The starting design is a nanobody of 117 residues, set against strands and neighbouring loops of a translation initiation factor from the Terrabacteria group. Nothing here has been assayed: structures and effects on binding alike are model predictions.

Target sequence: MKRSRWTDRRVVYSTDPEPEPPCPTCGQRPCVCQASSPPPSEQTVRIGIERKHRRGKTVTVISGLRLPVAELRQLGKSLRRLCGAGGTVKKGVIEVQGDHRERIAQTLRERGYRVKVIQS

Starting binder, numbered sequentially rather than by an antibody scheme: QVQLVESGGGLVQSGDSLRLSCTASGRSIYLFSMGWYRQAPGKRRELVADISYSDSTDYADSVKGRFTISRDNTKDTVYLQMNSLKPEDTAVYYCNANNFLREENYWGKGTQVTVSS

This is the structural model for those sequences.
Amino acid sequence: MKRSRWTDRRVVYSTDPEPEPPCPTCGQRPCVCQASSPPPSEQTVRIGIERKHRRGKTVTVISGLRLPVAELRQLGKSLRRLCGAGGTVKKGVIEVQGDHRERIAQTLRERGYRVKVIQS
Amino acid sequence: QVQLVESGGGLVQSGDSLRLSCTASGRSIYLFSMGWYRQAPGKRRELVADISYSDSTDYADSVKGRFTISRDNTKDTVYLQMNSLKPEDTAVYYCNANNFLREENYWGKGTQVTVSS
């Protein structure tokens, strides 16, 4: 793989620590530039439902949040409490059991996010 | 856009195994739900198995215990391991990729599976 304009290199499948240079912008190892959040108004969040398994379970799925993992988990807990439902956070996606699209969309819009609600 | 290419079909005998592969190109399938459907002559296309973006799986009753769906997102590939094949499994098998949050749905061209007695 070619390292294009960036000086970082990635070492995988090694027991050694990854030998990444410090980020030229933030100076950290590893880089935390992508860990910092853009403002909510610059984030487009998509909210839809997915039925898991044939038992017809409905799960509200929230994607497009560009937040550090800790903040994403805190938001997930807040949304689960708001909806009185279980759920999880994985692969950068928040899941809340049940169909809570309207309530979650309202809450995220109040926090300044751009929200698209998927009706199907 | 996403192109899906199925492979691994063929002619086998009852009781045999086959492994189907479906490789996506154009974009990563990381947040896609993937599925296998089949269509026998004179019948409607039916779901065989699917695997969600979060790796949750579901199967048609007729294939449970015999077929296994899996995915490898690093290769943008979904698999269908088909064991204990029966003549009634004969069909064209189609790969499907769906990202419902972006309202995207793609189909492969299909691969023929024929199981003789």

The binder's CDR3 lies across the target's strands, with Phe100, Leu101, Arg102 and Glu103 making the contacts. From CDR1, Tyr30 rests against target Lys91. In CDR2, Tyr53 engages target Lys91, Val93 and Glu95, while the residues that follow reach target Lys90, Lys91 and the loop from Lys52 to Arg54. This design is the baseline until a variant improves on it.

The first variant, F100V, shrinks a CDR3 residue that covers target Gly48, Ile49, Glu50 and Val61. The predicted change in binding is essentially none, and the baseline stays. Valine only grazes target Ile49, Ile118 and Ser120. Elsewhere two salt bridges vanish while new hydrogen bonds appear, including one from binder Ser33 to target Glu50, so gains and losses may cancel.

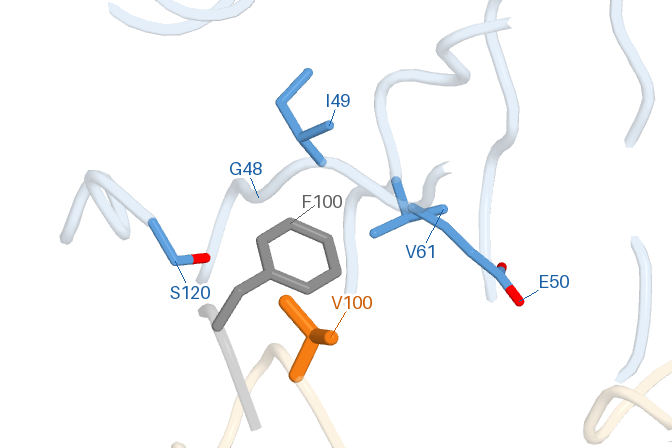
F100V beside target Gly48, Ile49, Glu50 and Val61, with the old side chain gray, the new one orange and target residues blue. In every panel, a dashed line is a polar contact in that particular model; only those that persist from model to model count as bonds in the text.

The next variant combines L31F, S54F, D55Y and L101A. In CDR1, Leu31 brushes target Val93. In CDR2, Ser54 hydrogen-bonds to target Lys52 and touches Lys90, and Asp55 pairs with target Lys91. Leu101 covers target Arg46 to Gly48 and Val61. By the model's reckoning, this is a far weaker binder than the baseline, and it is dropped. It has no reliable placement on the target. Lost polar bonds, added bulk or reduced CDR3 packing could each be responsible.

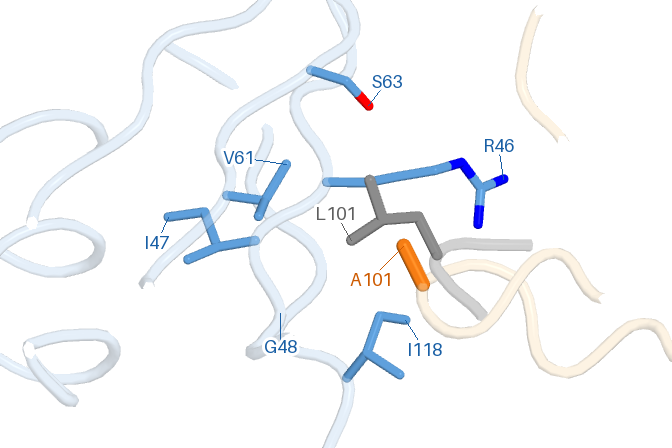
L101A, overlaid on the baseline pose, near target Arg46, Ile47, Gly48 and Val61.

Another variant brings together S28N, L31M, L101T and R102W. Ser28, in CDR1, has no lasting target contact, Leu31 and Leu101 sit as before, and Arg102 lies against target Arg46, positive charge beside positive charge. In silico, these replacements should raise affinity, and all four enter the baseline. The binder shifts, giving up the Asp55 salt bridge and some Phe100 packing. Asn28 skims target Pro21, and Met31 meets target Pro22 and Lys91. Thr101 hydrogen-bonds to target Ser63 and, through the backbone, to Arg46. Trp102 lies against target Pro19, Arg29 and Arg46 and also bonds to Ser63. The new bonds and relief of repulsion plausibly help, though this variant alone cannot divide the credit.

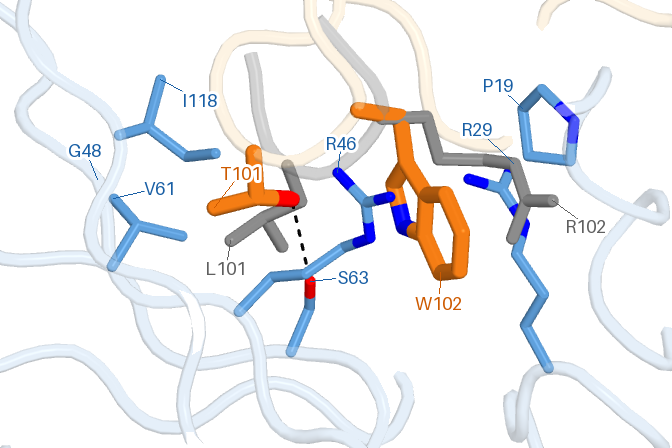
L101T and R102W near target Arg46, Val61 and Ser63, with the old binder overlaid on the new pose.

M31L restores the original residue where methionine touches target Pro22 and Lys91. When it is applied, binding is predicted to weaken, so Met31 stays. Leucine keeps Pro22 but loses Lys91, and binder Thr101 packs less against target Ser63. The longer, flexible methionine probably reaches the lysine more easily.

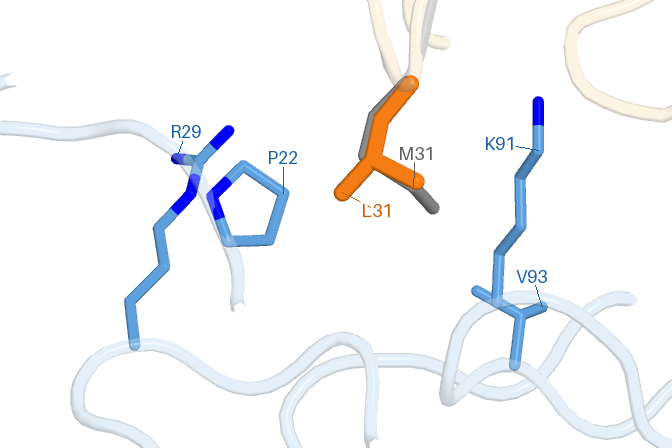
M31L near target Pro22 and Lys91, with the old binder overlaid on the new pose.

Y30L replaces the neighbouring tyrosine, which also touches target Pro22 and Lys91. When you put it into the binder, computed affinity falls, and the baseline is kept. The pose moves, and leucine meets target Pro24 instead. A flat ring may suit the lysine's hydrocarbon stem better than a branched side chain does.

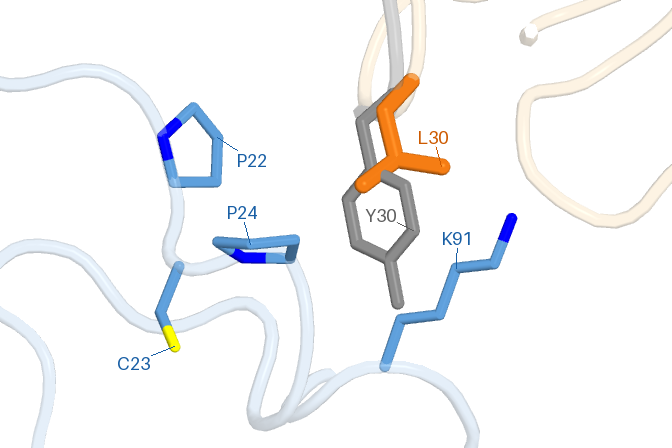
Y30L near target Pro22, Pro24 and Lys91.

E103P alters a CDR3 glutamate that forms a salt bridge with target Lys116 and rests on Ile118. The predicted change in binding is a large decrease, and Glu103 is retained. No dependable complex emerges. Proline removes the charge and restricts the backbone, and either could upset the loop's fit.

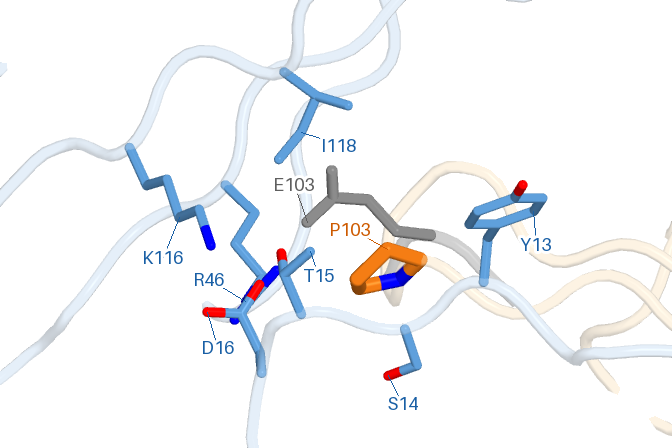
E103P, overlaid on the baseline pose, near target Arg46, Lys116 and Ile118.

R27Y, T101R, E103D and N105L come next as a group. Arg27, in CDR1, sits near the like-charged target Arg29. Thr101 bonds to target Arg46 and Ser63, Glu103 pairs with target Lys116, and Asn105 in CDR3 makes no consistent contact. The model reckons this variant a much weaker binder, and it is set aside. Its position on the target is uncertain. A long cation near target Arg46 and a shorter acid at position 103 are both suspects, but neither is isolated.

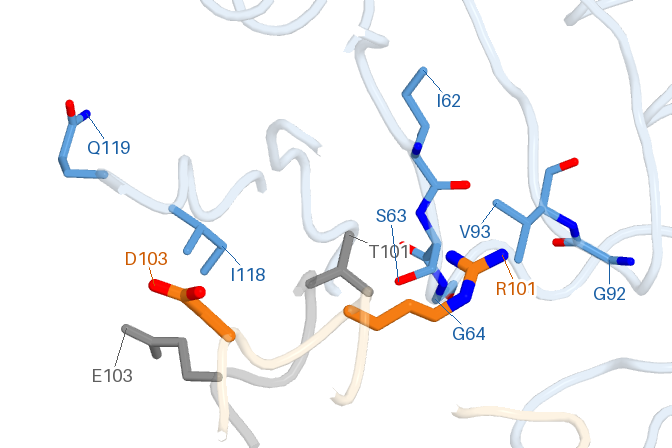
T101R and E103D, overlaid on the baseline pose, near target Ser63 and Ile118.

W102D puts an acid in place of the tryptophan that touches target Pro19, Arg29 and Arg46 and bonds to Ser63. In silico, it should lower affinity sharply, so Trp102 remains. The model cannot settle on a binding arrangement. Although aspartate might seem a natural partner for two arginines, this site apparently needs the broad packing surface of a large side chain more than an opposite charge.

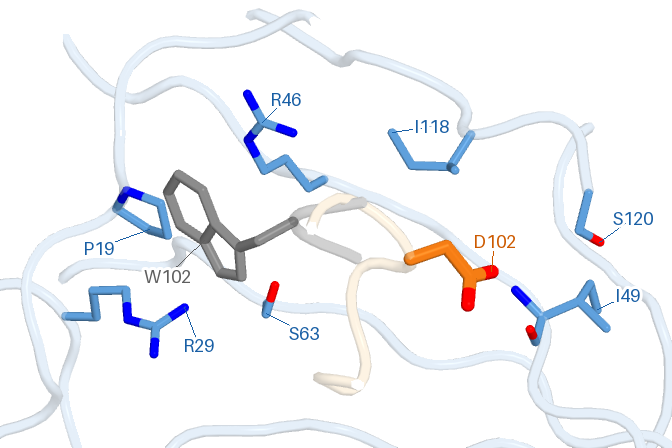
W102D, overlaid on the baseline pose, near target Pro19, Arg29, Arg46 and Ser63.

T57L changes a CDR2 threonine that no longer has a regular target contact. With this replacement, binding is expected to strengthen, and Leu57 joins the baseline. Leucine makes no regular contact either. The pose shifts, even bringing binder Asp50 near the like-charged target Glu50. The contacts do not explain the gain, which may be indirect.

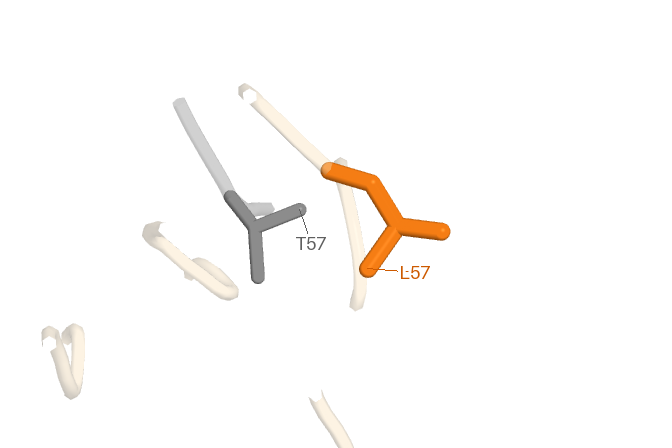
T57L, with no target residue close enough to be drawn.

Y30D places an acid where tyrosine now both leans on target Lys91 and makes a backbone hydrogen bond to it. When you introduce it, predicted affinity falls, and Tyr30 is kept. The binder moves, and aspartate hardly reaches the lysine. As with leucine here, losing the ring's packing is the likely cost, and no salt bridge forms to repay it.

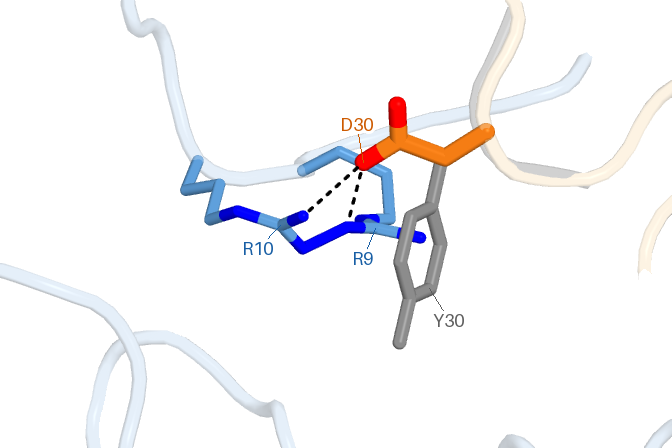
Y30D near target Arg9 and Arg10, with the old binder overlaid on the new pose.

T101L returns leucine to the position where threonine touches target Val61 and bonds to Ser63 and, through the backbone, Arg46. The computed change in binding is a decrease, so Thr101 stays. Leucine keeps the backbone bond and spreads over more of the target, including Ile47, Gly48 and Ile118. It cannot hydrogen-bond to Ser63, however, and binder Tyr30 loses its bond to target Lys91. One well-placed hydroxyl seems to outweigh wider nonpolar contact.

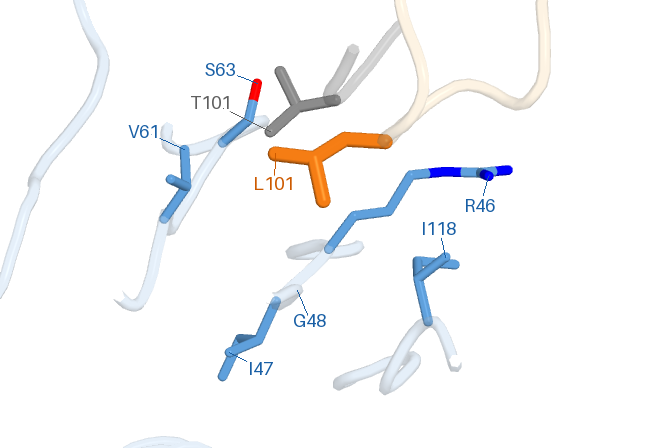
T101L among target Arg46, Ile47, Gly48, Val61, Ser63 and Ile118.

F100I exchanges the phenylalanine, which in this baseline again covers target Gly48, Ile49, Glu50 and Val61. By the model's reckoning, the variant is a far stronger binder, and it becomes the baseline. Isoleucine touches only target Ile49 and Glu50, and binder Trp102 loses its bond to target Ser63, so added contact is not the explanation. Isoleucine may seat more comfortably than the ring while reaching farther than valine, which gave no predicted gain in the starting design.

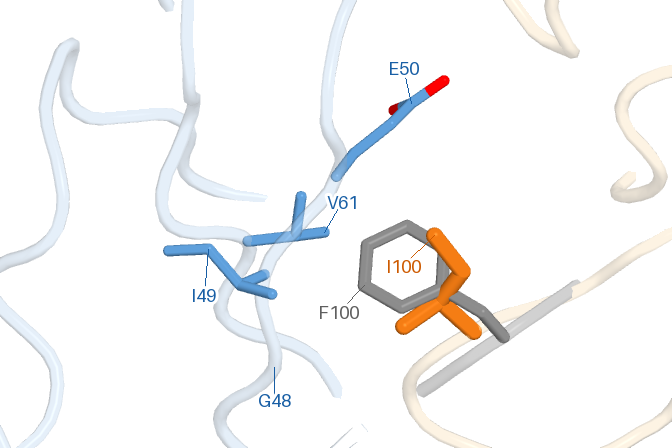
F100I beside target Gly48, Ile49, Glu50 and Val61.

T101V swaps a methyl group for the threonine hydroxyl that bonds to target Ser63, leaving the shape nearly unchanged. In silico, it should lower affinity greatly, and the baseline stands. Valine retains the backbone bond to target Arg46 and touches Val61 and Ser63, but makes no hydrogen bond to the serine. Binder Trp102 regains its bond to that serine, while Ile100 slips off target Ile49. Together with the leucine result, this points to the hydroxyl as the important feature.

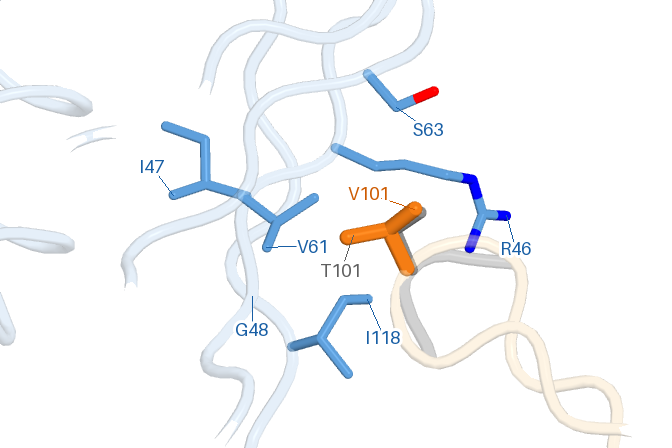
T101V near target Arg46, Val61 and Ser63, with the old binder overlaid on the new pose.

A further variant carries Y30H, Y53G, D58N and Y59R. Both Tyr30 and Tyr53 lie against target Lys91 and make backbone bonds to it, and Tyr53 also touches target Val93 and bonds to Glu95. In CDR2, Asp58 bonds to the backbone of target His53, which Tyr59 just brushes. When these are applied, modelled binding weakens greatly, and none is kept. No trustworthy pose results. Removing the Tyr53 side chain is a plausible cause, though the four effects cannot be separated.

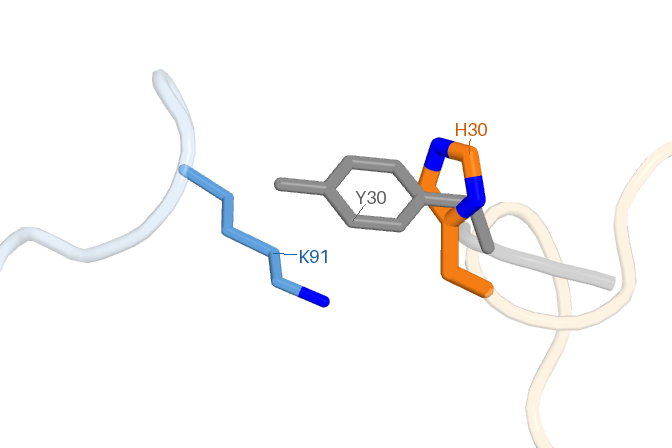
Y30H, overlaid on the baseline pose, beside target Lys91.

Y30R, Y53E, D58N and I100V together alter the two tyrosines at target Lys91, the aspartate bonded to target His53, and the isoleucine against target Ile49 and Glu50. When you make these replacements, predicted affinity falls steeply, and the baseline is unchanged. The binder finds no convincing position. Arg30 could face repulsion from target Lys91, and Glu53 from target Glu95, but these remain conjectures.

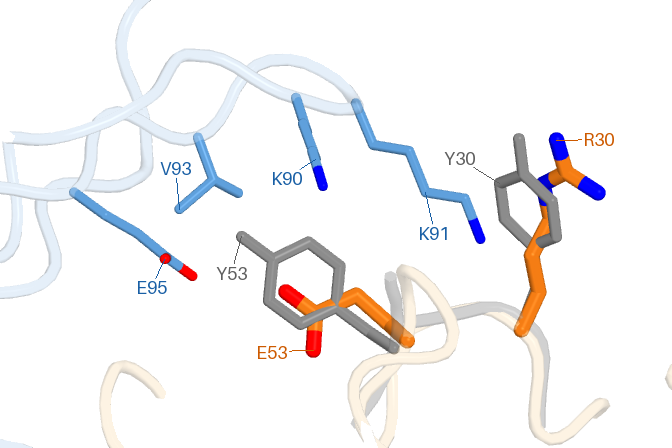
Y53E and Y30R, overlaid on the baseline pose, near target Lys91, Val93 and Glu95.

Y30W, Y53F, I100D and T101R change the same tyrosines, along with the CDR3 pair that covers target Ile49 and Glu50 and bonds to Arg46 and Ser63. The predicted change in binding is a large decrease, and the variant is discarded. Again its placement is unresolved. Phe53 lacks a hydroxyl for target Glu95, while Asp100 and Arg101 would put like charges near target Glu50 and Arg46, respectively. No single replacement can be blamed.

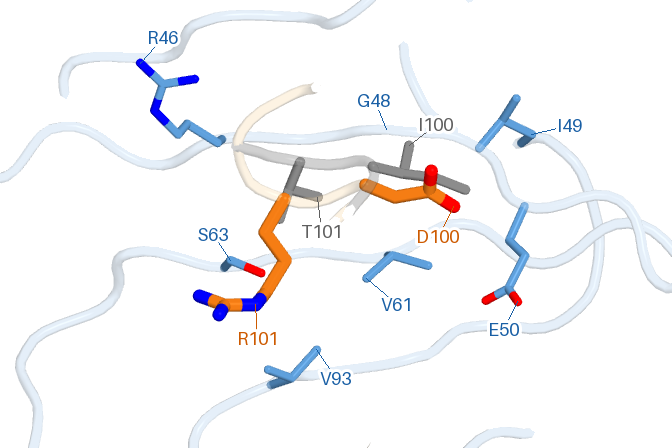
T101R and I100D, overlaid on the baseline pose, near target Arg46, Ile49, Glu50 and Ser63.

The best design overall carries S28N, L31M, T57L, F100I, L101T and R102W. It is predicted to bind far better than the start, and its interface is modelled with confidence.

Final binder: QVQLVESGGGLVQSGDSLRLSCTASGRNIYMFSMGWYRQAPGKRRELVADISYSDSLDYADSVKGRFTISRDNTKDTVYLQMNSLKPEDTAVYYCNANNITWEENYWGKGTQVTVSS

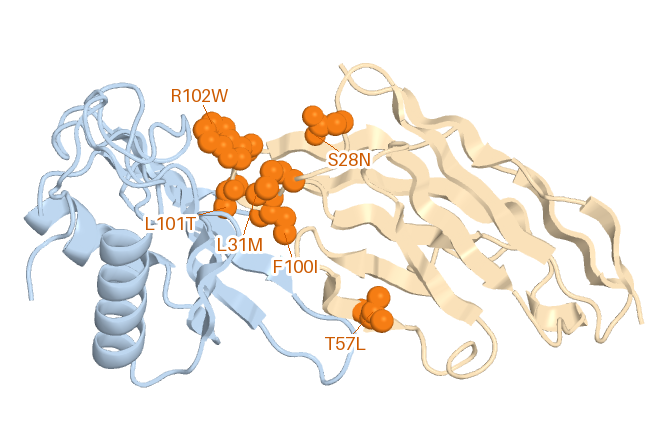
The final complex, with the target pale blue, the binder pale orange and side chains that differ from the start as orange spheres.

For this target, the predictions favor a CDR3 with four distinct side chains along the strands. Ile100 supplies a medium, branched nonpolar group against target Ile49 and Glu50, and Thr101 a small hydroxyl-bearing one for target Ser63. Trp102 lays a broad ring against target Arg46, and Glu103 offers a long acid to target Arg46 and Lys116. Around target Lys91, they favor the ring of Tyr30 and the flexible Met31. Binder Tyr53, which also bonds to target Glu95, is best retained, although it is never changed alone. Leu57 is favored for reasons the contacts leave open.

The predictions argue against leucine or valine at binder position 101, proline at 103, leucine at 30 or 31, and changing several contact residues around CDR2 at once. They also discourage trading a ring for aspartate at 30 or 102 merely because the nearby target surface is positive.